# Editing a minibinder against an archaeal ArsR family regulator

A lone cysteine sits on a β-strand of the target, an archaeal ArsR family transcriptional regulator, in a site that also takes in helices and loops.

Target sequence: MLRTKVVNDSTDLVPLLRAFDDPIKKAVFKEIQSDWKAISEIREKYGEPGERALEFFDKMKLVETRWSTPEEGINGKPQKKYRSFYSTFNINISCPVNEISEIFTIASLDDEEFEKIEEEIYEFIGEDGKFTSTVAEHFNLSNLALKSIAKRSDILSFKGLKLVRSPQLPLEKR

Starting sequence of the 64-residue binder: QPDSMSDRLRAFAFEGPDEPIEKFIREAQRESGDDVSHDEVNSSNLAFLLAILRAFRALRRALR

All structures and outcomes described here were computed, and none was tested experimentally. Each candidate was made by editing the working design, meaning the best binder up to that point.

## D39V and L46F

The first candidate changed D39 on the binder's strand and L46 on its third helix. Their original contacts were unknown because the starting design could not be placed reliably. Once both edits were made, the binder was predicted to grip the target far more tightly, and it became the working design.

V39 formed a backbone hydrogen bond with target C95 and lay against C95 and I100, while F46 nestled among target L13, L16, L17 and I91. Valine suits strands and avoids burying a charge, and phenylalanine can fill a broad nonpolar hollow, so either edit may have helped.

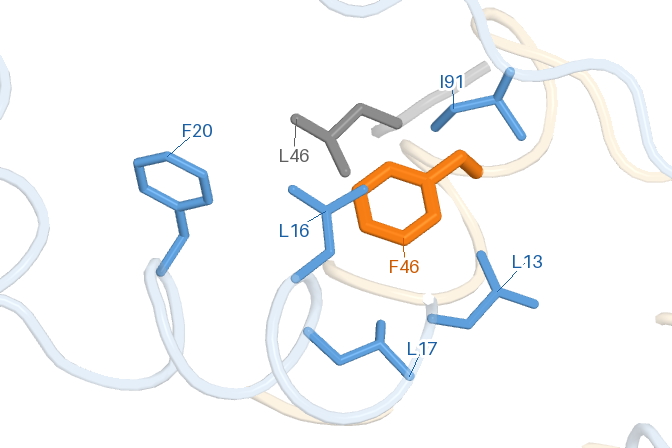
Binder edit L46F beside target L13, L16, L17, F20 and I91, with the old side chain gray, the new one orange and target residues blue. In every panel, a dashed line is a polar contact in that particular model; the text counts only contacts that most of the models share.

## F46L, R54G and R60D

On the third helix, F46 occupied that hollow, R54 hydrogen-bonded to the backbone of target F20, and R60 formed a salt bridge with target D110. Compared with the working design, the binder carrying these edits showed a large loss of predicted affinity and was discarded.

No reliable pose emerged. Losing the ring, losing a helix-friendly residue to glycine, or setting an acid beside target D110 could each have contributed.

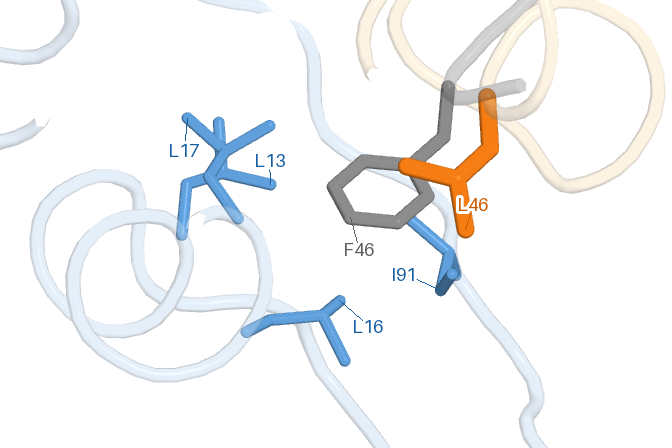
Binder edit F46L with target L13, L16, L17 and I91.

## I21E and Q29P

I21 on the second helix rested against target S101 and F104, and loop residue Q29 grazed target V97. The edited form was predicted to grip much less tightly and was dropped.

Its placement was uncertain. Glutamate probably suited the aromatic neighbor poorly, and proline may have constrained the loop.

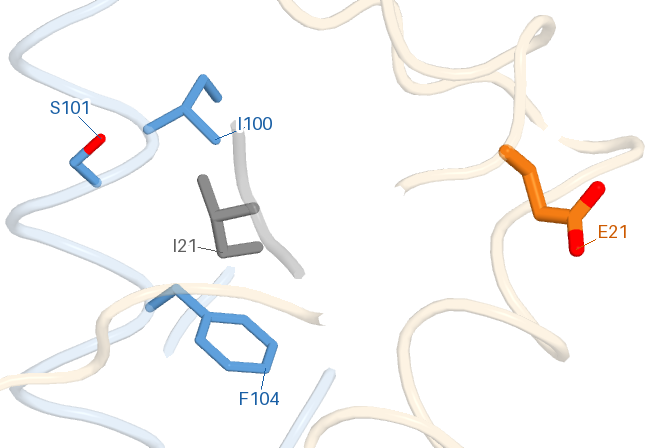
Binder edit I21E, overlaid on the earlier design's pose, with target I100, S101 and F104.

## I25L, H38F and E40R

I25 on the second helix touched target V97. On the strand, H38 lay against target C95 and P96, and E40 brushed target N92 and I93. With these edits made, the modelled grip was far looser than the working design's, and none was kept.

Without a dependable pose, the effects of altered shape and reversed charge could not be separated.

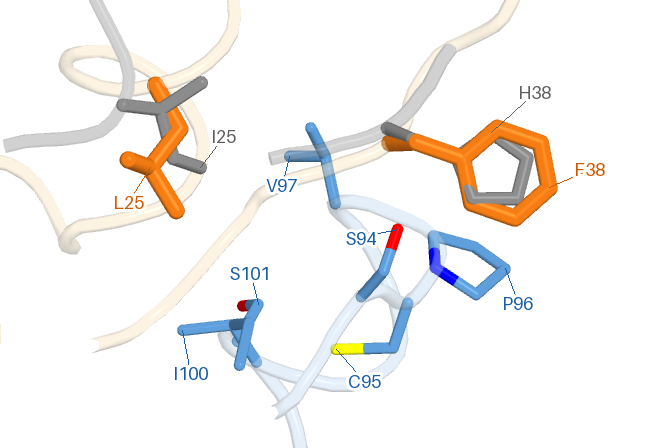
Binder edits H38F and I25L with target C95, P96, V97 and I100.

## L9M

L9 on the first helix contacted target I106, L109 and I117. Relative to the working design, the L9M binder lost predicted affinity, so leucine stayed.

M9 still reached target L109 and I117 but missed I106, and binder F12 lost target T105. Branched leucine may have fitted this patch better than flexible methionine.

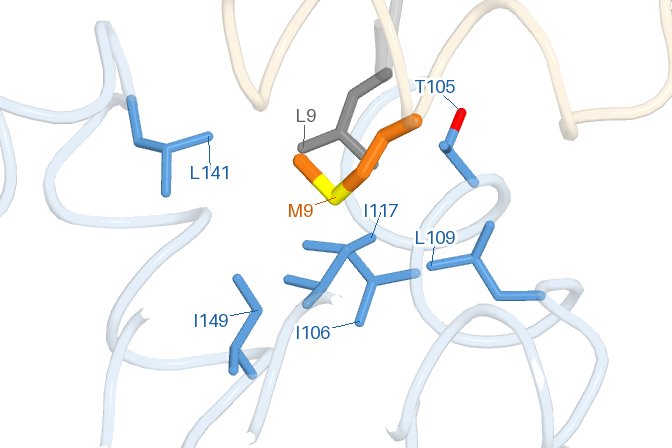
Binder edit L9M with target T105, I106, L109 and I117.

## E40D and V41F

On the strand, E40 made only glancing contact, whereas V41 touched target L13 and paired its backbone with target I93. The doubly edited form was expected to hold far less tightly and was set aside.

It could not be positioned reliably. A bulky ring may have disrupted strand pairing, although the shorter acid could also have mattered.

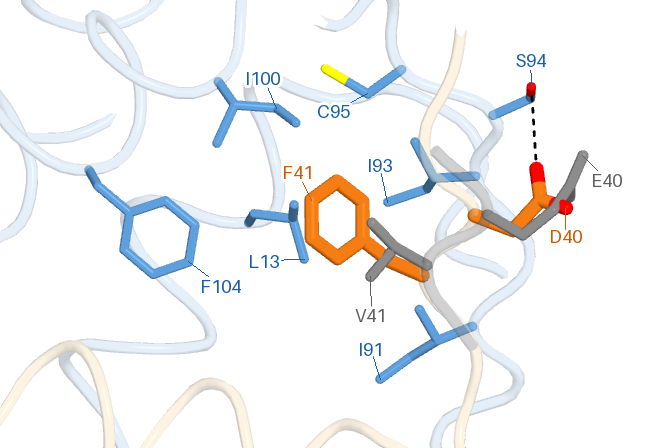
Binder edits V41F and E40D with target L13, I91, I93, S94 and C95.

## S6Q, L50E and R57D

S6 on the first helix hydrogen-bonded to the backbone of target N140. On the third helix, L50 lay against target L17 and F20, and R57 formed a salt bridge with target D21. Once all three were replaced, the predicted grip was much looser, and the working design stood.

No trustworthy pose resulted. Plausible costs included a charge on a nonpolar surface and an acid facing target D21.

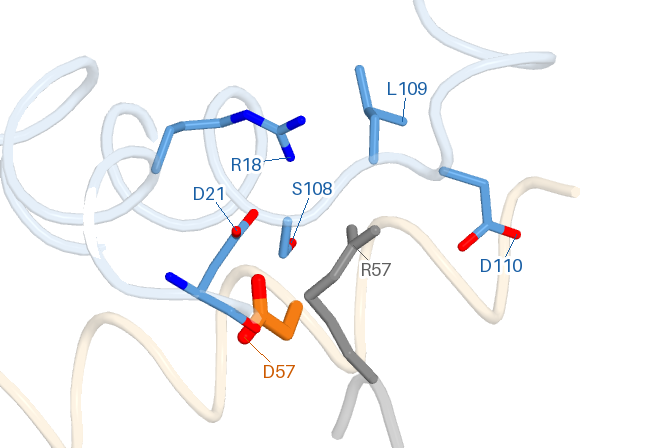
Binder edit R57D, overlaid on the earlier design's pose, with target R18, D21, S108, L109 and D110.

## R8K and L50R

R8 on the first helix formed a salt bridge with target E120, while L50 covered target L17 and F20. Against the working design, this candidate showed a large drop in computed affinity and was not kept.

Its contacts could not be assigned. Lysine preserved the charge at position 8, making L50R the likelier cause. Both charges tried at position 50 accompanied large losses, though neither was tested alone.

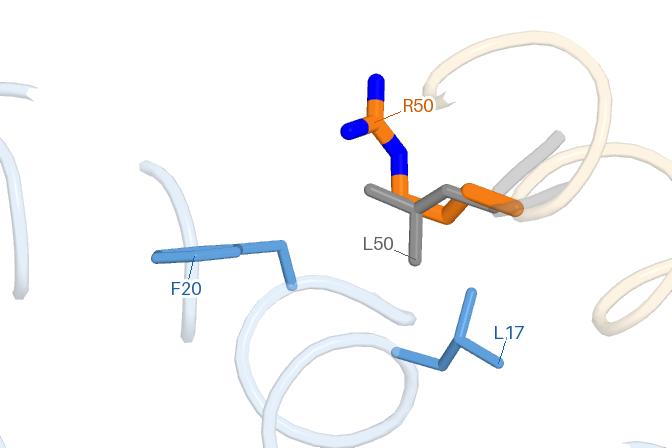
Binder edit L50R with target L17 and F20.

## M5I, S6G and R61H

On the first helix, M5 sat among target I117, E120, I121, F139 and L141, and S6 bonded to target N140. R61 on the third helix skimmed target D22. The triply edited form was predicted to grip more tightly and became the working design.

I5 kept the same neighbors, G6 made a backbone hydrogen bond with target F139, and H61 had no lasting contact. Binder S4 and D7 gained hydrogen bonds to target F139 and N140, respectively. Glycine may have let the helix settle closer there, but no edit could be credited individually.

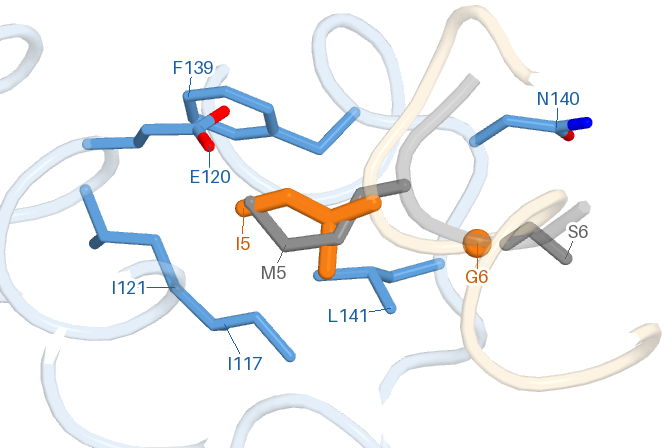
Binder edits M5I and S6G with target I117, E120, I121, F139, N140 and L141.

## L53H

L53 on the third helix touched target L17, D21, F104 and S108. Once L53H was made, the binder was predicted to grip more tightly than the working design, and the edit was carried forward.

H53 retained those contacts, added target A107, and hydrogen-bonded to target D21 and S108. Histidine probably suited this mixed surface because its ring could pack while satisfying polar groups that leucine could only cover.

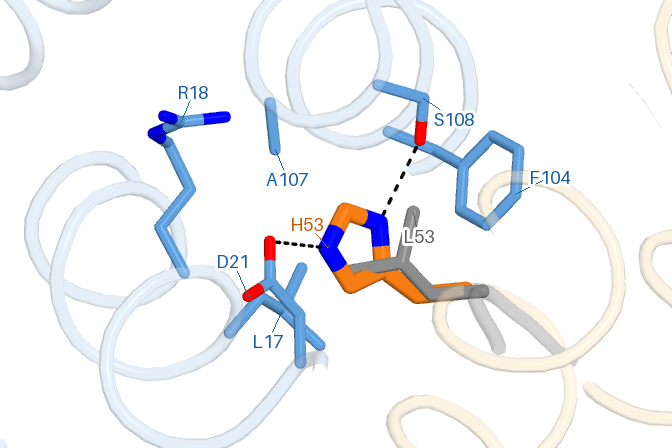
Binder edit L53H with target L17, D21, F104, A107 and S108.

## F46M

F46 projected from the third helix toward target L13, L16, L17 and I91. Compared with the working design, the F46M binder showed a large loss of predicted affinity, so phenylalanine remained.

M46 touched the same residues, so its partners alone did not explain the loss. A rigid ring may have filled the hollow better, and contacts lost by binder F12 and A13 suggested a wider shift.

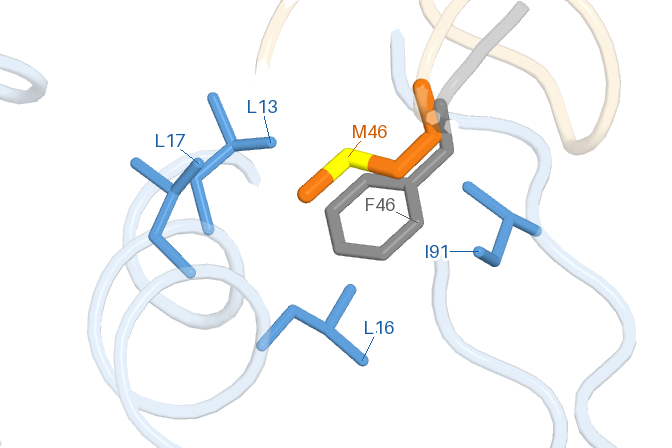
Binder edit F46M with target L13, L16, L17 and I91.

## F12L, I21V and E22K

F12 on the first helix spanned target T105, S108, L109 and E113. On the second helix, I21 touched target F104 and E22 had no regular partner. The edited form gripped less tightly in the prediction and was dropped.

L12 only grazed target T105 and L109, V21 still met target F104, and K22 stayed unengaged. Reduced coverage at position 12 seemed the likeliest cause, although it was not isolated.

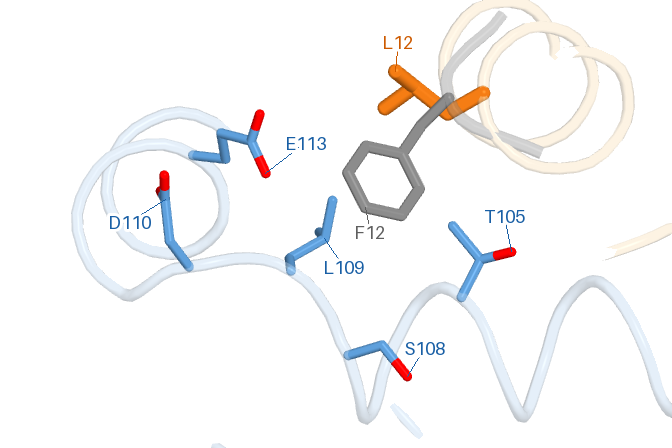
Binder edit F12L with target T105, S108, L109 and E113.

## G16D, E40R and R57A

Loop residue G16 had no stable contact, and strand residue E40 now hydrogen-bonded to target S94. R57 formed salt bridges with target D21 and D111 and bonded to the backbone of target L109. With all three edits made, the expected grip was far looser, and the candidate was discarded.

D16 and A57 found no steady partners, and R40 merely brushed target N92 and I93. Removing polar links at two separate places probably contributed.

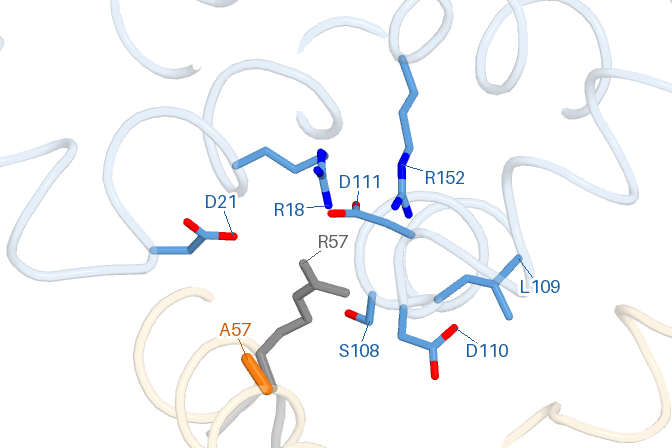
Binder edit R57A with target D21, S108, L109 and D111.

## E40R and V41L

On the strand, E40 bonded to target S94, while V41 touched target L13 and paired with I93. Relative to the working design, this binder lost computed affinity and was not retained.

R40 gave up the bond to target S94. L41 kept its pairing and reached target I100, which binder V39 lost. Either the missing bond or crowding along the strand could have been responsible.

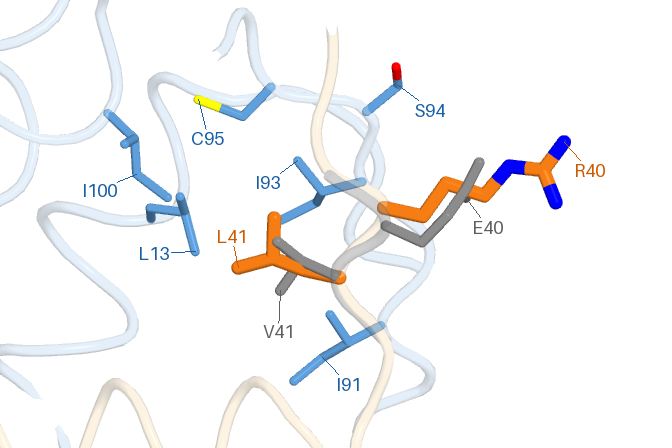
Binder edits V41L and E40R with target L13, I93, S94 and I100.

## R57A

R57 linked the third helix to target D21, D111 and L109, but also lay near the like charges of target R18 and R152. The R57A form was predicted to grip less tightly, so arginine stayed.

Alanine made no persistent contact, suggesting that arginine's attractions had outweighed the repulsion. The loss was smaller than when G16D and E40R accompanied it, implying an added cost from one or both.

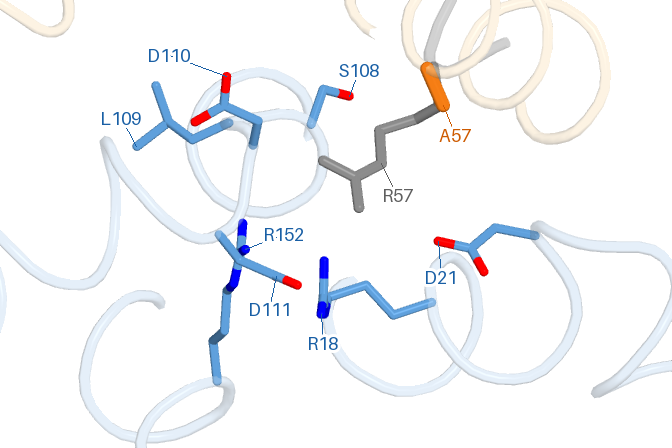
Binder edit R57A with target R18, D21, L109, D111 and R152.

## H38M

H38 on the strand rested against target C95 and P96. Once H38M was made, the modelled grip was looser than the working design's, and histidine was kept.

M38 preserved both contacts and added target S94, so the contacts did not explain the result.

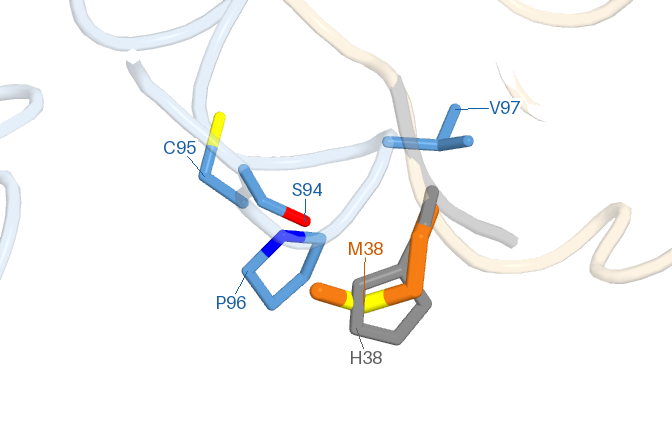
Binder edit H38M with target S94, C95, P96 and V97.

## V41L and N42S

V41 contacted target L13 and I93, and its strand neighbor N42 just reached target I91. Compared with the working design, the binder carrying both edits showed a large fall in predicted affinity and was set aside.

L41 kept its backbone bond but left target L13, lying against I93 and C95, while S42 still grazed target I91. Every larger residue tried at position 41 accompanied a loss, suggesting limited room, though other edits were always present.

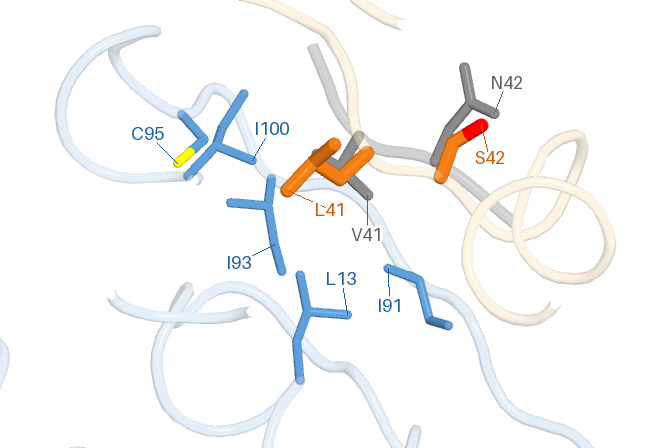
Binder edits V41L and N42S with target L13, I91, I93, C95 and I100.

## The final design and what the target favored

The best design overall was the L53H candidate, which also carried M5I, S6G, D39V, L46F and R61H. It was predicted to bind far more tightly than the starting design.

Final sequence: QPDSIGDRLRAFAFEGPDEPIEKFIREAQRESGDDVSHVEVNSSNFAFLLAIHRAFRALRHALR

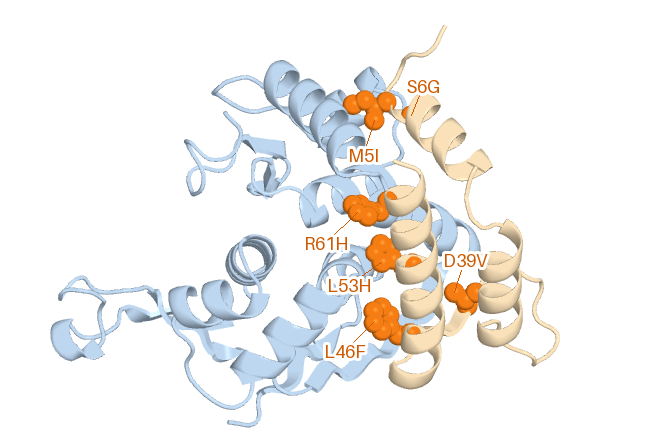
The final complex, with the target pale blue, the binder pale orange and side chains that differ from the start as orange spheres.

The predictions favored a binder strand paired with target I93 and C95, bearing compact valines at positions 39 and 41, histidine at 38 and glutamate at 40 beside target S94. On the third helix, they favored aromatic F46 among target L13, L16, L17 and I91, with nonpolar L50 nearby. Where the surface turned polar, they preferred H53 for hydrogen bonds to target D21 and S108, and R57 for salt bridges to target D21 and D111. Binder I5, L9, F12 and I21 supplied further nonpolar packing, with small G6 beside target F139.

Single edits supported the choices at binder positions 9, 38, 46, 53 and 57, while the others rested on combined edits. The predictions disfavored methionine at 9, 38 or 46 and removal of arginine at 57. Less certainly, they disfavored charge at 21 or 50, extra bulk at 41 and a smaller side chain at 12.